# Substitutions in a minibinder against a DUF3347 domain-containing protein

The target is a DUF3347 domain-containing protein from Bacteroidota.

Target sequence: MKTLLTFIAATLISIAASAQQNVQGMLDAYLEVKDDLVKSDSRQTALHAKEFLEILGSEKSFAEKEAMLGSVRKIAQTNDIEKQRTAFAELSVMMWTLVKNAGKISYDVYYQYCPMKKAYWLSREASIKNPYYGSSMLTCGKVSDKKMK

Starting binder, 94 residues: DSLERLIERMRRFFRRIKRRLREQGRLDEDVEMFLDAFFEAMERAAEEEGHEAFEDFDFDEFDFEGIDEPESLERYYRKFDNYVREQRRLRRAQ

The predicted pose of the binder on its target:
Amino acid sequence: MKTLLTFIAATLISIAASAQQNVQGMLDAYLEVKDDLVKSDSRQTALHAKEFLEILGSEKSFAEKEAMLGSVRKIAQTNDIEKQRTAFAELSVMMWTLVKNAGKISYDVYYQYCPMKKAYWLSREASIKNPYYGSSMLTCGKVSDKKMK
Amino acid sequence: DSLERLIERMRRFFRRIKRRLREQGRLDEDVEMFLDAFFEAMERAAEEEGHEAFEDFDFDEFDFEGIDEPESLERYYRKFDNYVREQRRLRRAQ
């Protein structure tokens, strides 16, 4: 009785811990893609998106996984920065859902909005560096929400 | 110097635009944020491309009279971005 109950409790804790998504790792990979888009560097964007695909692909199943894979694949498959930015907008909404529902993260995260693109992104900084237009409209945006470390 | 005078002209231009829109009741938070970011983008482009890139710049093309209409923000951005890309192309051809 005690041995069986102890084994079940330990197994449930281990399964729960191992089933948790690596949100921090996915967020780190997301932010590399974001930073490339801020620089308008479509080639690096595609390369970092390919690395992000590997990270996503290694995750156990979660509700947004297939949709996120779809969006990141669209980014990875092209050097057309406008197609990359359109898919990045889709990805950003899903990434925020993961970050919001995650436990601890290792840095502050700001959910930011661009009224020209009518789209969001995530940043470690409150200051605006717009990934949809880069240096052409670098500071166009505002903080819409945040998650503190 | 010439760069400082250009940036000050740009600043006065955007200040005039914002004053006009405010008097008309057309300067909400998103419009004001857009115009401030647009000024900063022009300032950065002048610093990166040089004052000479803006000798032929037509400020009258950027009157922002259509600022309330759907997609007007994108239209002004594309017009400016096209100008800067053309100036960059001309400089590289030299």

All structures and binding changes described here are computed predictions, not laboratory measurements.

Round 1. The binder receives A37T/E74F. Ala37, in helix 2, rests against the target's Cys140, and Glu74, in helix 3, hydrogen-bonds to and lies against the target's Tyr133. The variant is predicted to bind far more weakly than the starting design and is dropped. It has no reliable modelled pose. Threonine may crowd Cys140 and phenylalanine cannot keep the hydrogen bond, but their effects are not separable.

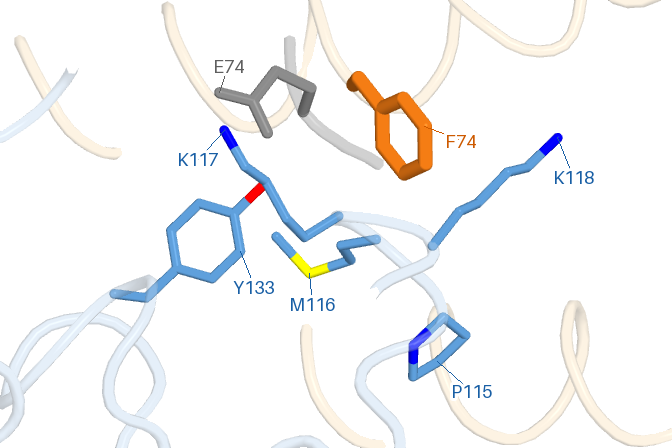
E74F near target Pro115, Met116, Lys117, Lys118 and Tyr133, with the old side chain gray, the new one orange and target residues blue. Throughout, dashed lines are the polar contacts of just the one model drawn; the text follows the consensus of the predictions, so the two can differ.

Round 2. A37T/Y77N pairs the same threonine with a change at Tyr77 in helix 3, whose ring covers the target's Met116, Tyr133, Ser136 and Met137. Predicted affinity falls sharply, and the starting design is kept. Again no dependable complex emerges. A small, polar asparagine would cover this largely nonpolar patch poorly, although A37T could also be responsible.

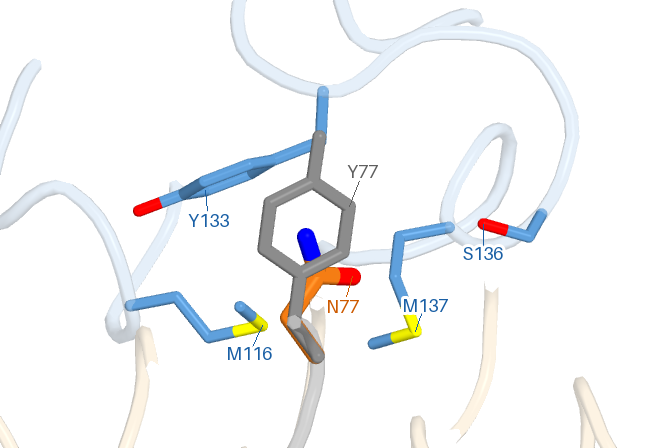
Y77N with target Met116, Tyr133, Ser136 and Met137.

Round 3. R26K/D36N alters the binder's Arg26, in a loop, and Asp36, in helix 2, neither of which touches the target consistently. The pair improves predicted binding and is carried forward in the best design so far. Lys26 and Asn36 also make no lasting contact, so the interface does not explain the gain.

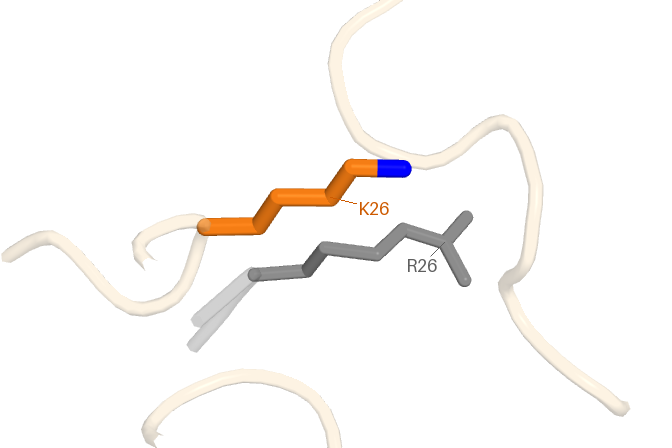
R26K, with no target residue close enough to be drawn.

Round 4. F38V/E74D shortens both Phe38, which sits in helix 2 against the target's Met137, and Glu74, the partner of the target's Tyr133. The pair makes the binder a worse predicted match than the best design so far and is dropped. Val38 still reaches Met137, while Asp74 keeps the hydrogen bond but no longer lies against Tyr133. Elsewhere, the binder's Arg44 gains contact with target Leu138 and Tyr77 hydrogen-bonds to target Ser136, but Asp30 loses its salt bridge to target Lys142. Either shorter side chain may loosen the fit.

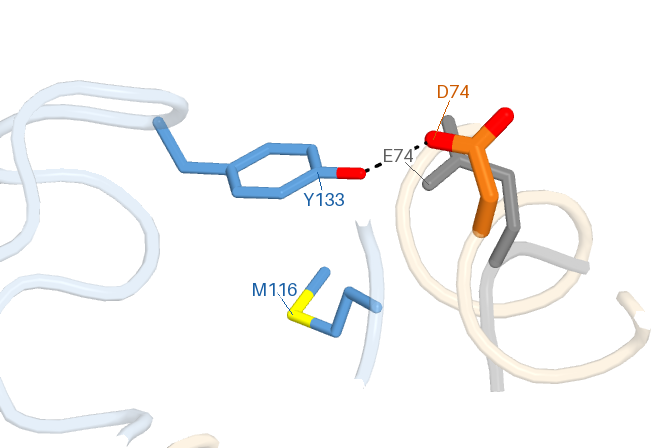
E74D with target Met116 and Tyr133.

Round 5. F34W enlarges a helix 2 ring that lies on the target's Met116 and Met137. The predicted effect on binding is negative, and Phe34 is retained. Trp34 keeps both methionines, reaches target Cys140 and hydrogen-bonds to target Tyr133, while the binder's Ala37 and Arg44 gain contacts. However, Met33 leaves target Cys140, Tyr77 leaves target Met116, and Glu40 loses its hydrogen bond to target Thr139. The larger ring appears to make its contacts at its neighbors' expense.

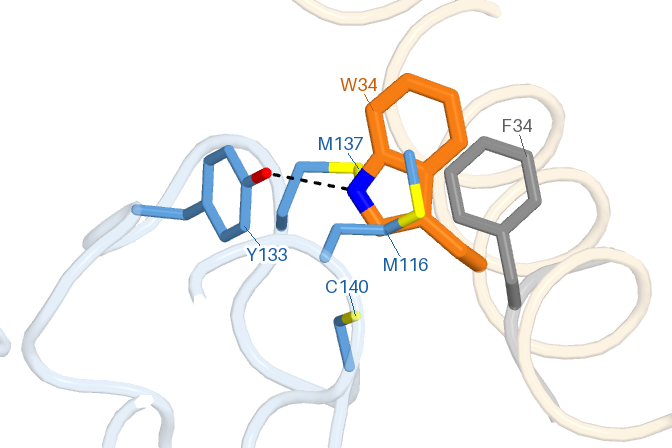
F34W with target Met116, Tyr133, Met137 and Cys140.

Round 6. E40D shortens the helix 2 glutamate that hydrogen-bonds to the target's Thr139. The variant and the best design so far are predicted to bind about equally, so Glu40 stays. Asp40 forms the same bond, which suggests that a carboxylate of either length can serve here.

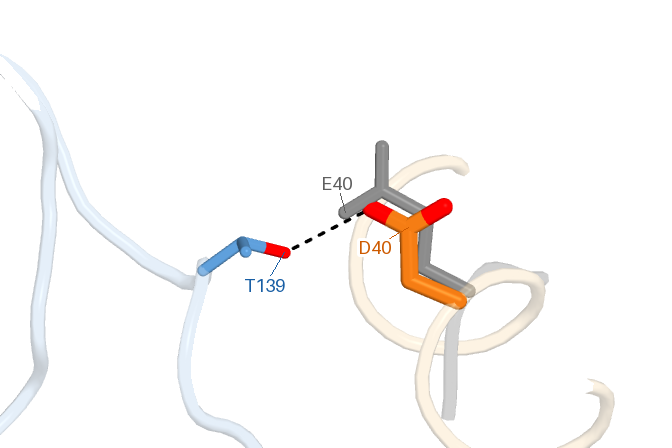
E40D with target Thr139.

Round 7. D30F/M33Q changes two helix 2 residues. Asp30 touches the target's Pro115 and forms a salt bridge with its Lys142, while Met33 lies across target Pro115, Cys140 and Gly141. Predicted affinity drops steeply, and the pair is discarded. The model cannot place this variant with confidence. Phenylalanine removes the charge facing Lys142 and glutamine puts an amide on a mostly nonpolar surface, so either could account for the loss.

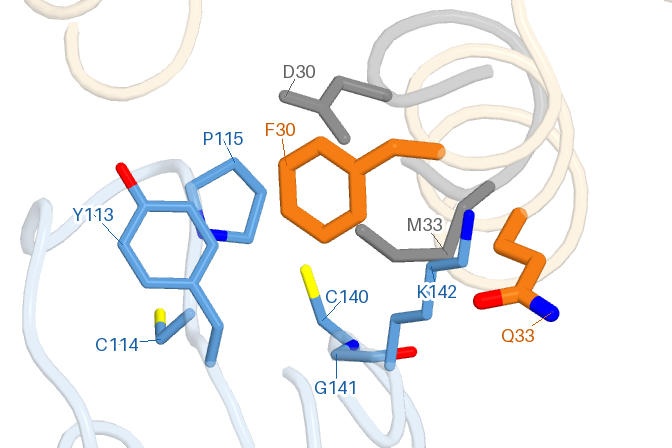
D30F/M33Q with target Tyr113, Cys114, Pro115, Cys140, Gly141 and Lys142.

Round 8. L73I replaces the helix 3 leucine that contacts the target's Pro115 and Met116 with its isomer. The substitution impairs predicted binding and is not kept. Ile73 touches only Met116, and the binder's Met33 loses target Cys140. Since size and hydrophobicity barely change, shape is the likely cause: isoleucine branches closer to the backbone and seems unable to reach the proline.

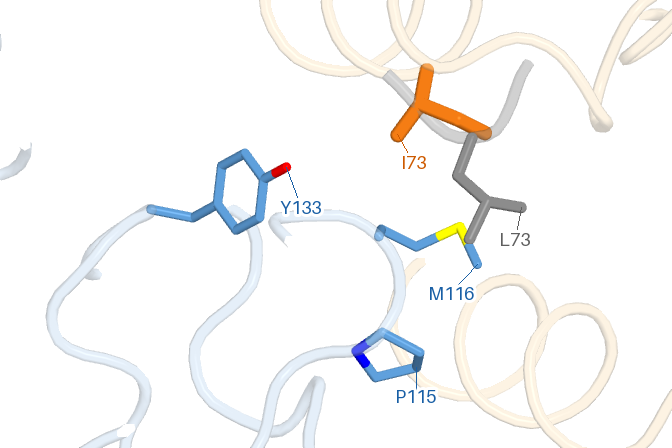
L73I with target Pro115, Met116 and Tyr133.

Round 9. E40S/Y77L replaces Glu40, the hydrogen-bond partner of the target's Thr139, and Tyr77, which spans target Met116, Tyr133, Ser136 and Met137. The pair makes the binder bind worse in the prediction and is dropped. Ser40 only grazes Thr139, and Leu77 keeps the ring's contacts except for Ser136. The binder's Ala37 gains target Met137, while Met33 loses target Cys140. Both the missing hydrogen bond and the smaller surface at position 77 may contribute.

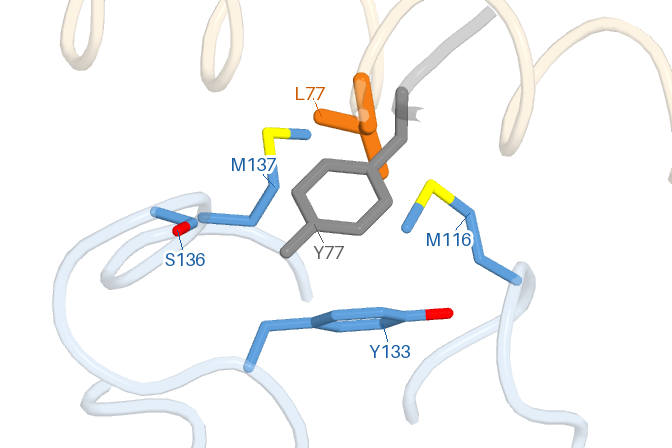
Y77L with target Met116, Tyr133, Ser136 and Met137.

Round 10. A37S adds a hydroxyl to the binder's Ala37, which rests on the target's Cys140. The computed outlook for binding is negative, so alanine remains. Ser37 still touches Cys140, but the binder's Met33 no longer does. A hydroxyl seems poorly suited to this close, nonpolar contact, a reading that also fits the threonine variants of rounds 1 and 2.

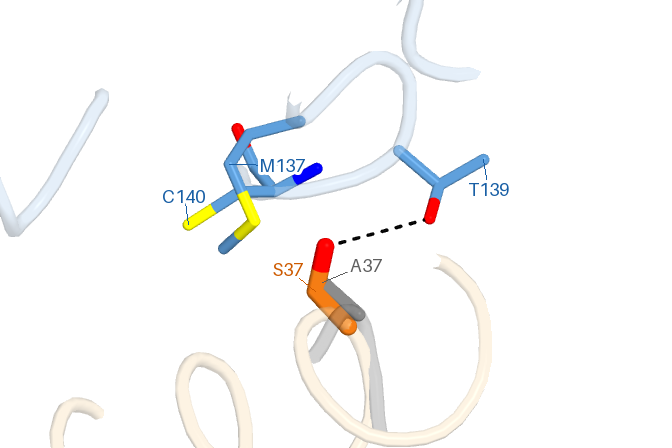
A37S with target Met137, Thr139 and Cys140.

Round 11. E29Q/E74F removes two acidic side chains. Glu29, in helix 2, forms a salt bridge with the target's Lys142, and Glu74 hydrogen-bonds to and lies against its Tyr133. The variant is predicted to bind far more weakly than the best design so far and is discarded. No trustworthy pose is obtained. E74F also accompanied the large loss in round 1, which casts suspicion on it, but it is never tested alone and the lost charge at position 29 may matter too.

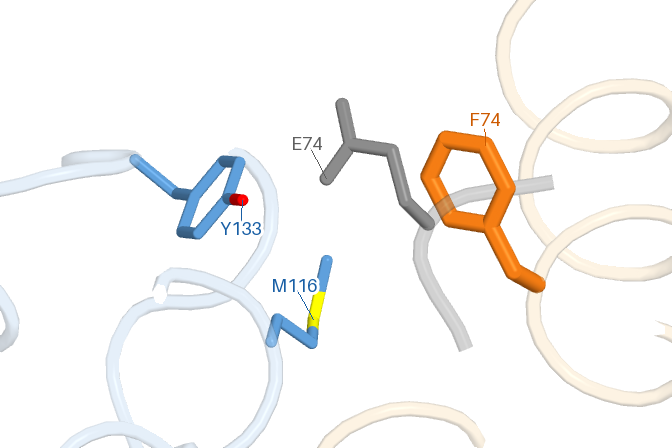
E74F with target Met116 and Tyr133, the variant laid onto the earlier design's pose.

Round 12. M33V places a short, branched side chain where the binder's Met33 lies across the target's Pro115, Cys140 and Gly141. Predicted affinity rises greatly, and the variant becomes the best design so far. Val33 keeps the same partners, and the binder's Glu29 now also rests against target Lys142. A compact nonpolar group probably fits this spot more snugly than flexible methionine, whose contact with Cys140 slipped in several earlier variants.

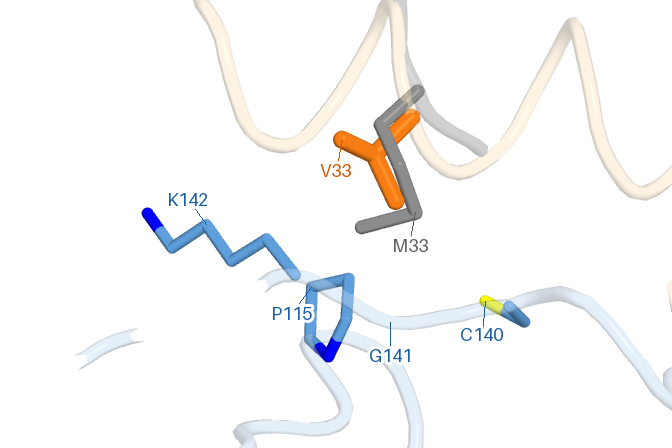
M33V with target Pro115, Cys140, Gly141 and Lys142.

Round 13. E40D/P70L shortens Glu40, which hydrogen-bonds to and rests on the target's Thr139, and replaces Pro70, a loop residue with no consistent target contact. The pair severely impairs predicted binding and is dropped. Asp40 keeps only the hydrogen bond, and both Leu70 and the binder's Glu74 now touch target Met116. Meanwhile, Glu71 loses its salt bridge to target Lys118, Leu73 leaves target Pro115, and Glu29 no longer rests against target Lys142. Because E40D was neutral in round 6, albeit before M33V, P70L is the likelier cause. The rigid proline may hold the loop so that Glu71 and Leu73 meet their partners.

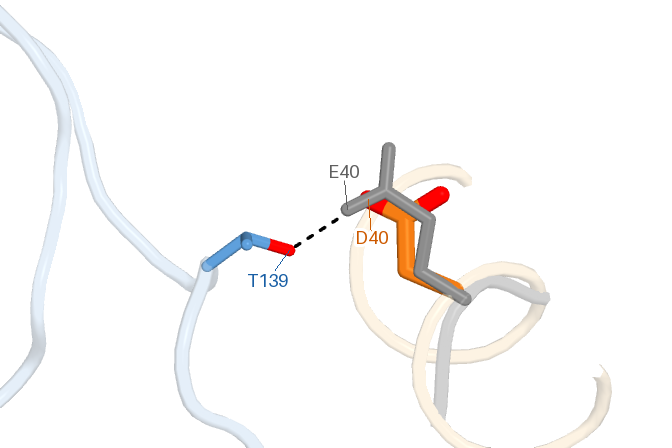
E40D with target Thr139.

Round 14. Y77L, now on its own, replaces the ring lying over the target's Met116, Tyr133, Ser136 and Met137. It makes the modelled binding worse, and Tyr77 is retained. Leu77 reaches the same target residues, but the binder's Glu71 loses its salt bridge to target Lys118 and Leu73 loses target Pro115. Hydrophobicity alone seems insufficient, and a broad, flat ring may seat helix 3 better.

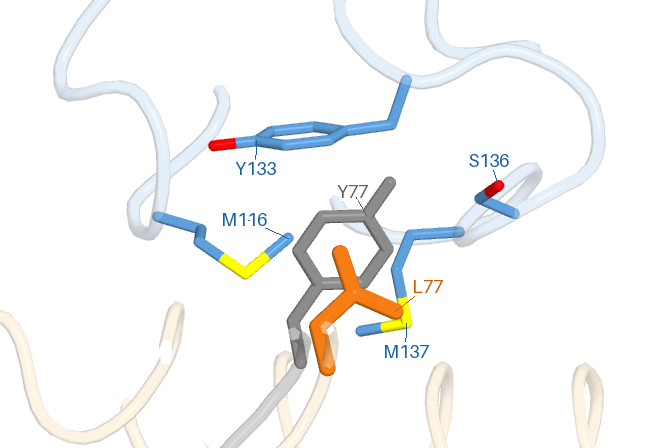
Y77L with target Met116, Tyr133, Ser136 and Met137.

Round 15. A45V/Y77F enlarges Ala45, a helix 2 residue without lasting target contact, and removes the hydroxyl from Tyr77, which covers the target's Met116, Tyr133, Ser136 and Met137. The predicted outlook for binding is positive, and both substitutions enter the best design so far. Phe77 preserves the tyrosine's contacts, and Val45 still has no steady partner on the target. The hydroxyl therefore appears dispensable, but the unchanged contacts do not reveal which substitution brings the gain.

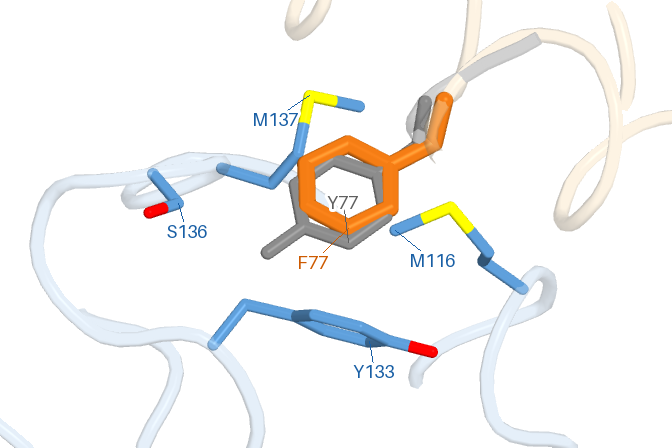
Y77F with target Met116, Tyr133, Ser136 and Met137.

Round 16. F38V, this time alone, shrinks the binder side chain that lies against the target's Met137. The variant is predicted to bind much more weakly than the best design so far and is dropped. Val38 still touches Met137, and the binder's Ala37 now does too, so lost partners do not explain the result. Valine probably covers the methionine less fully or leaves a gap in the binder's own packing, which would also fit round 4.

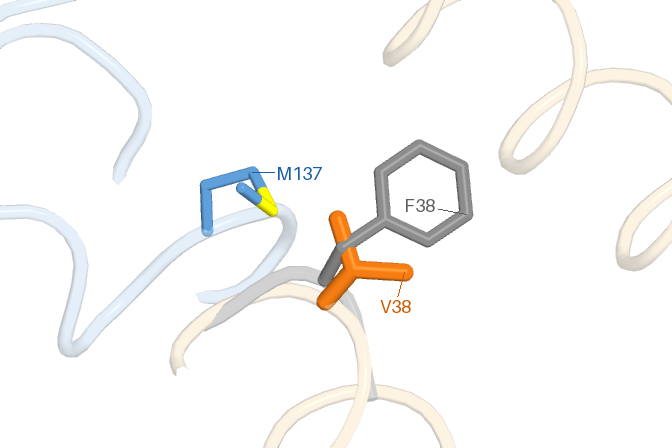
F38V with target Met137.

Round 17. E71D shortens the binder loop residue that forms a salt bridge with the target's Lys118. Predicted affinity stays about where it was, and Glu71 is kept. Asp71 preserves the salt bridge, probably because the flexible lysine can accommodate either length.

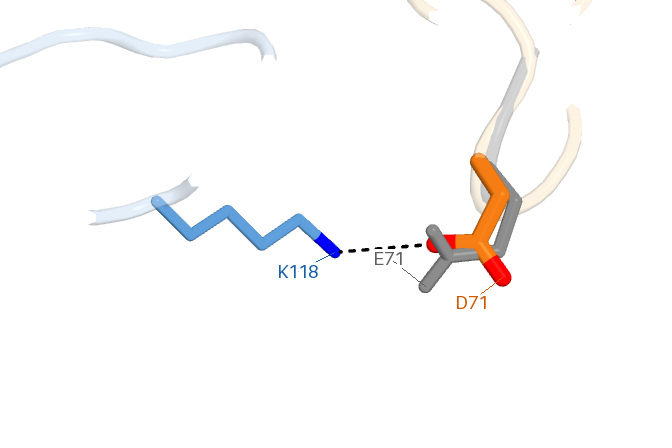
E71D with target Lys118.

The best design overall is that of round 15, carrying R26K/M33V/D36N/A45V/Y77F. It has a confidently modelled interface and is predicted to bind far better than the starting design.

Final binder: DSLERLIERMRRFFRRIKRRLREQGKLDEDVEVFLNAFFEAMERVAEEEGHEAFEDFDFDEFDFEGIDEPESLERYFRKFDNYVREQRRLRRAQ

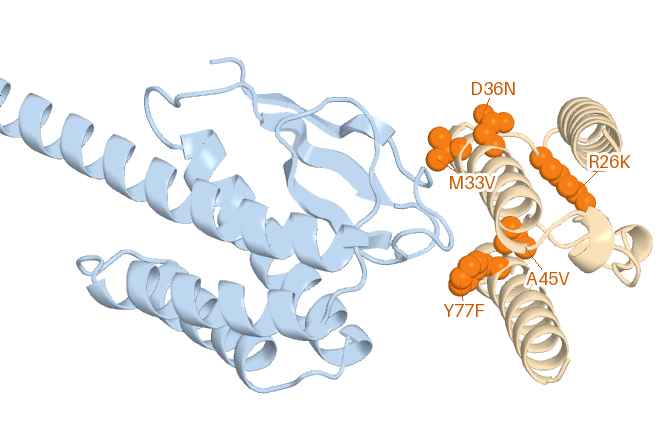
The whole final complex, with the target pale blue, the binder pale orange and the side chains that differ from the start as orange spheres.

The predictions favor a binder whose helices 2 and 3 cover the target's largely nonpolar loop surface, at Pro115, Met116 and Tyr133 to Gly141, with closely matched side chains. Small nonpolar residues suit the region around target Cys140: valine at binder position 33, the clearest single gain, and alanine at 37. The target's Met116 and Met137 are best served by aromatic rings, with phenylalanine at binder positions 34 and 38 and phenylalanine or tyrosine at 77. Leucine at 73 bridges target Pro115 and Met116.

Around this core, the favored design keeps acidic side chains: Glu29 and Asp30 for target Lys142, Glu74 for target Tyr133, Glu40 for target Thr139 and Glu71 for target Lys118. Aspartate alone is tolerated at 40 or 71, whereas the case for the acids at 29, 30 and 74 rests on paired substitutions. The predictions argue against tryptophan at 34, a hydroxyl at 37, valine at 38, isoleucine at 73, a non-aromatic residue at 77 and, less certainly, replacing Pro70. They favor a close fit that leaves neighboring contacts intact over extra contacts that displace them.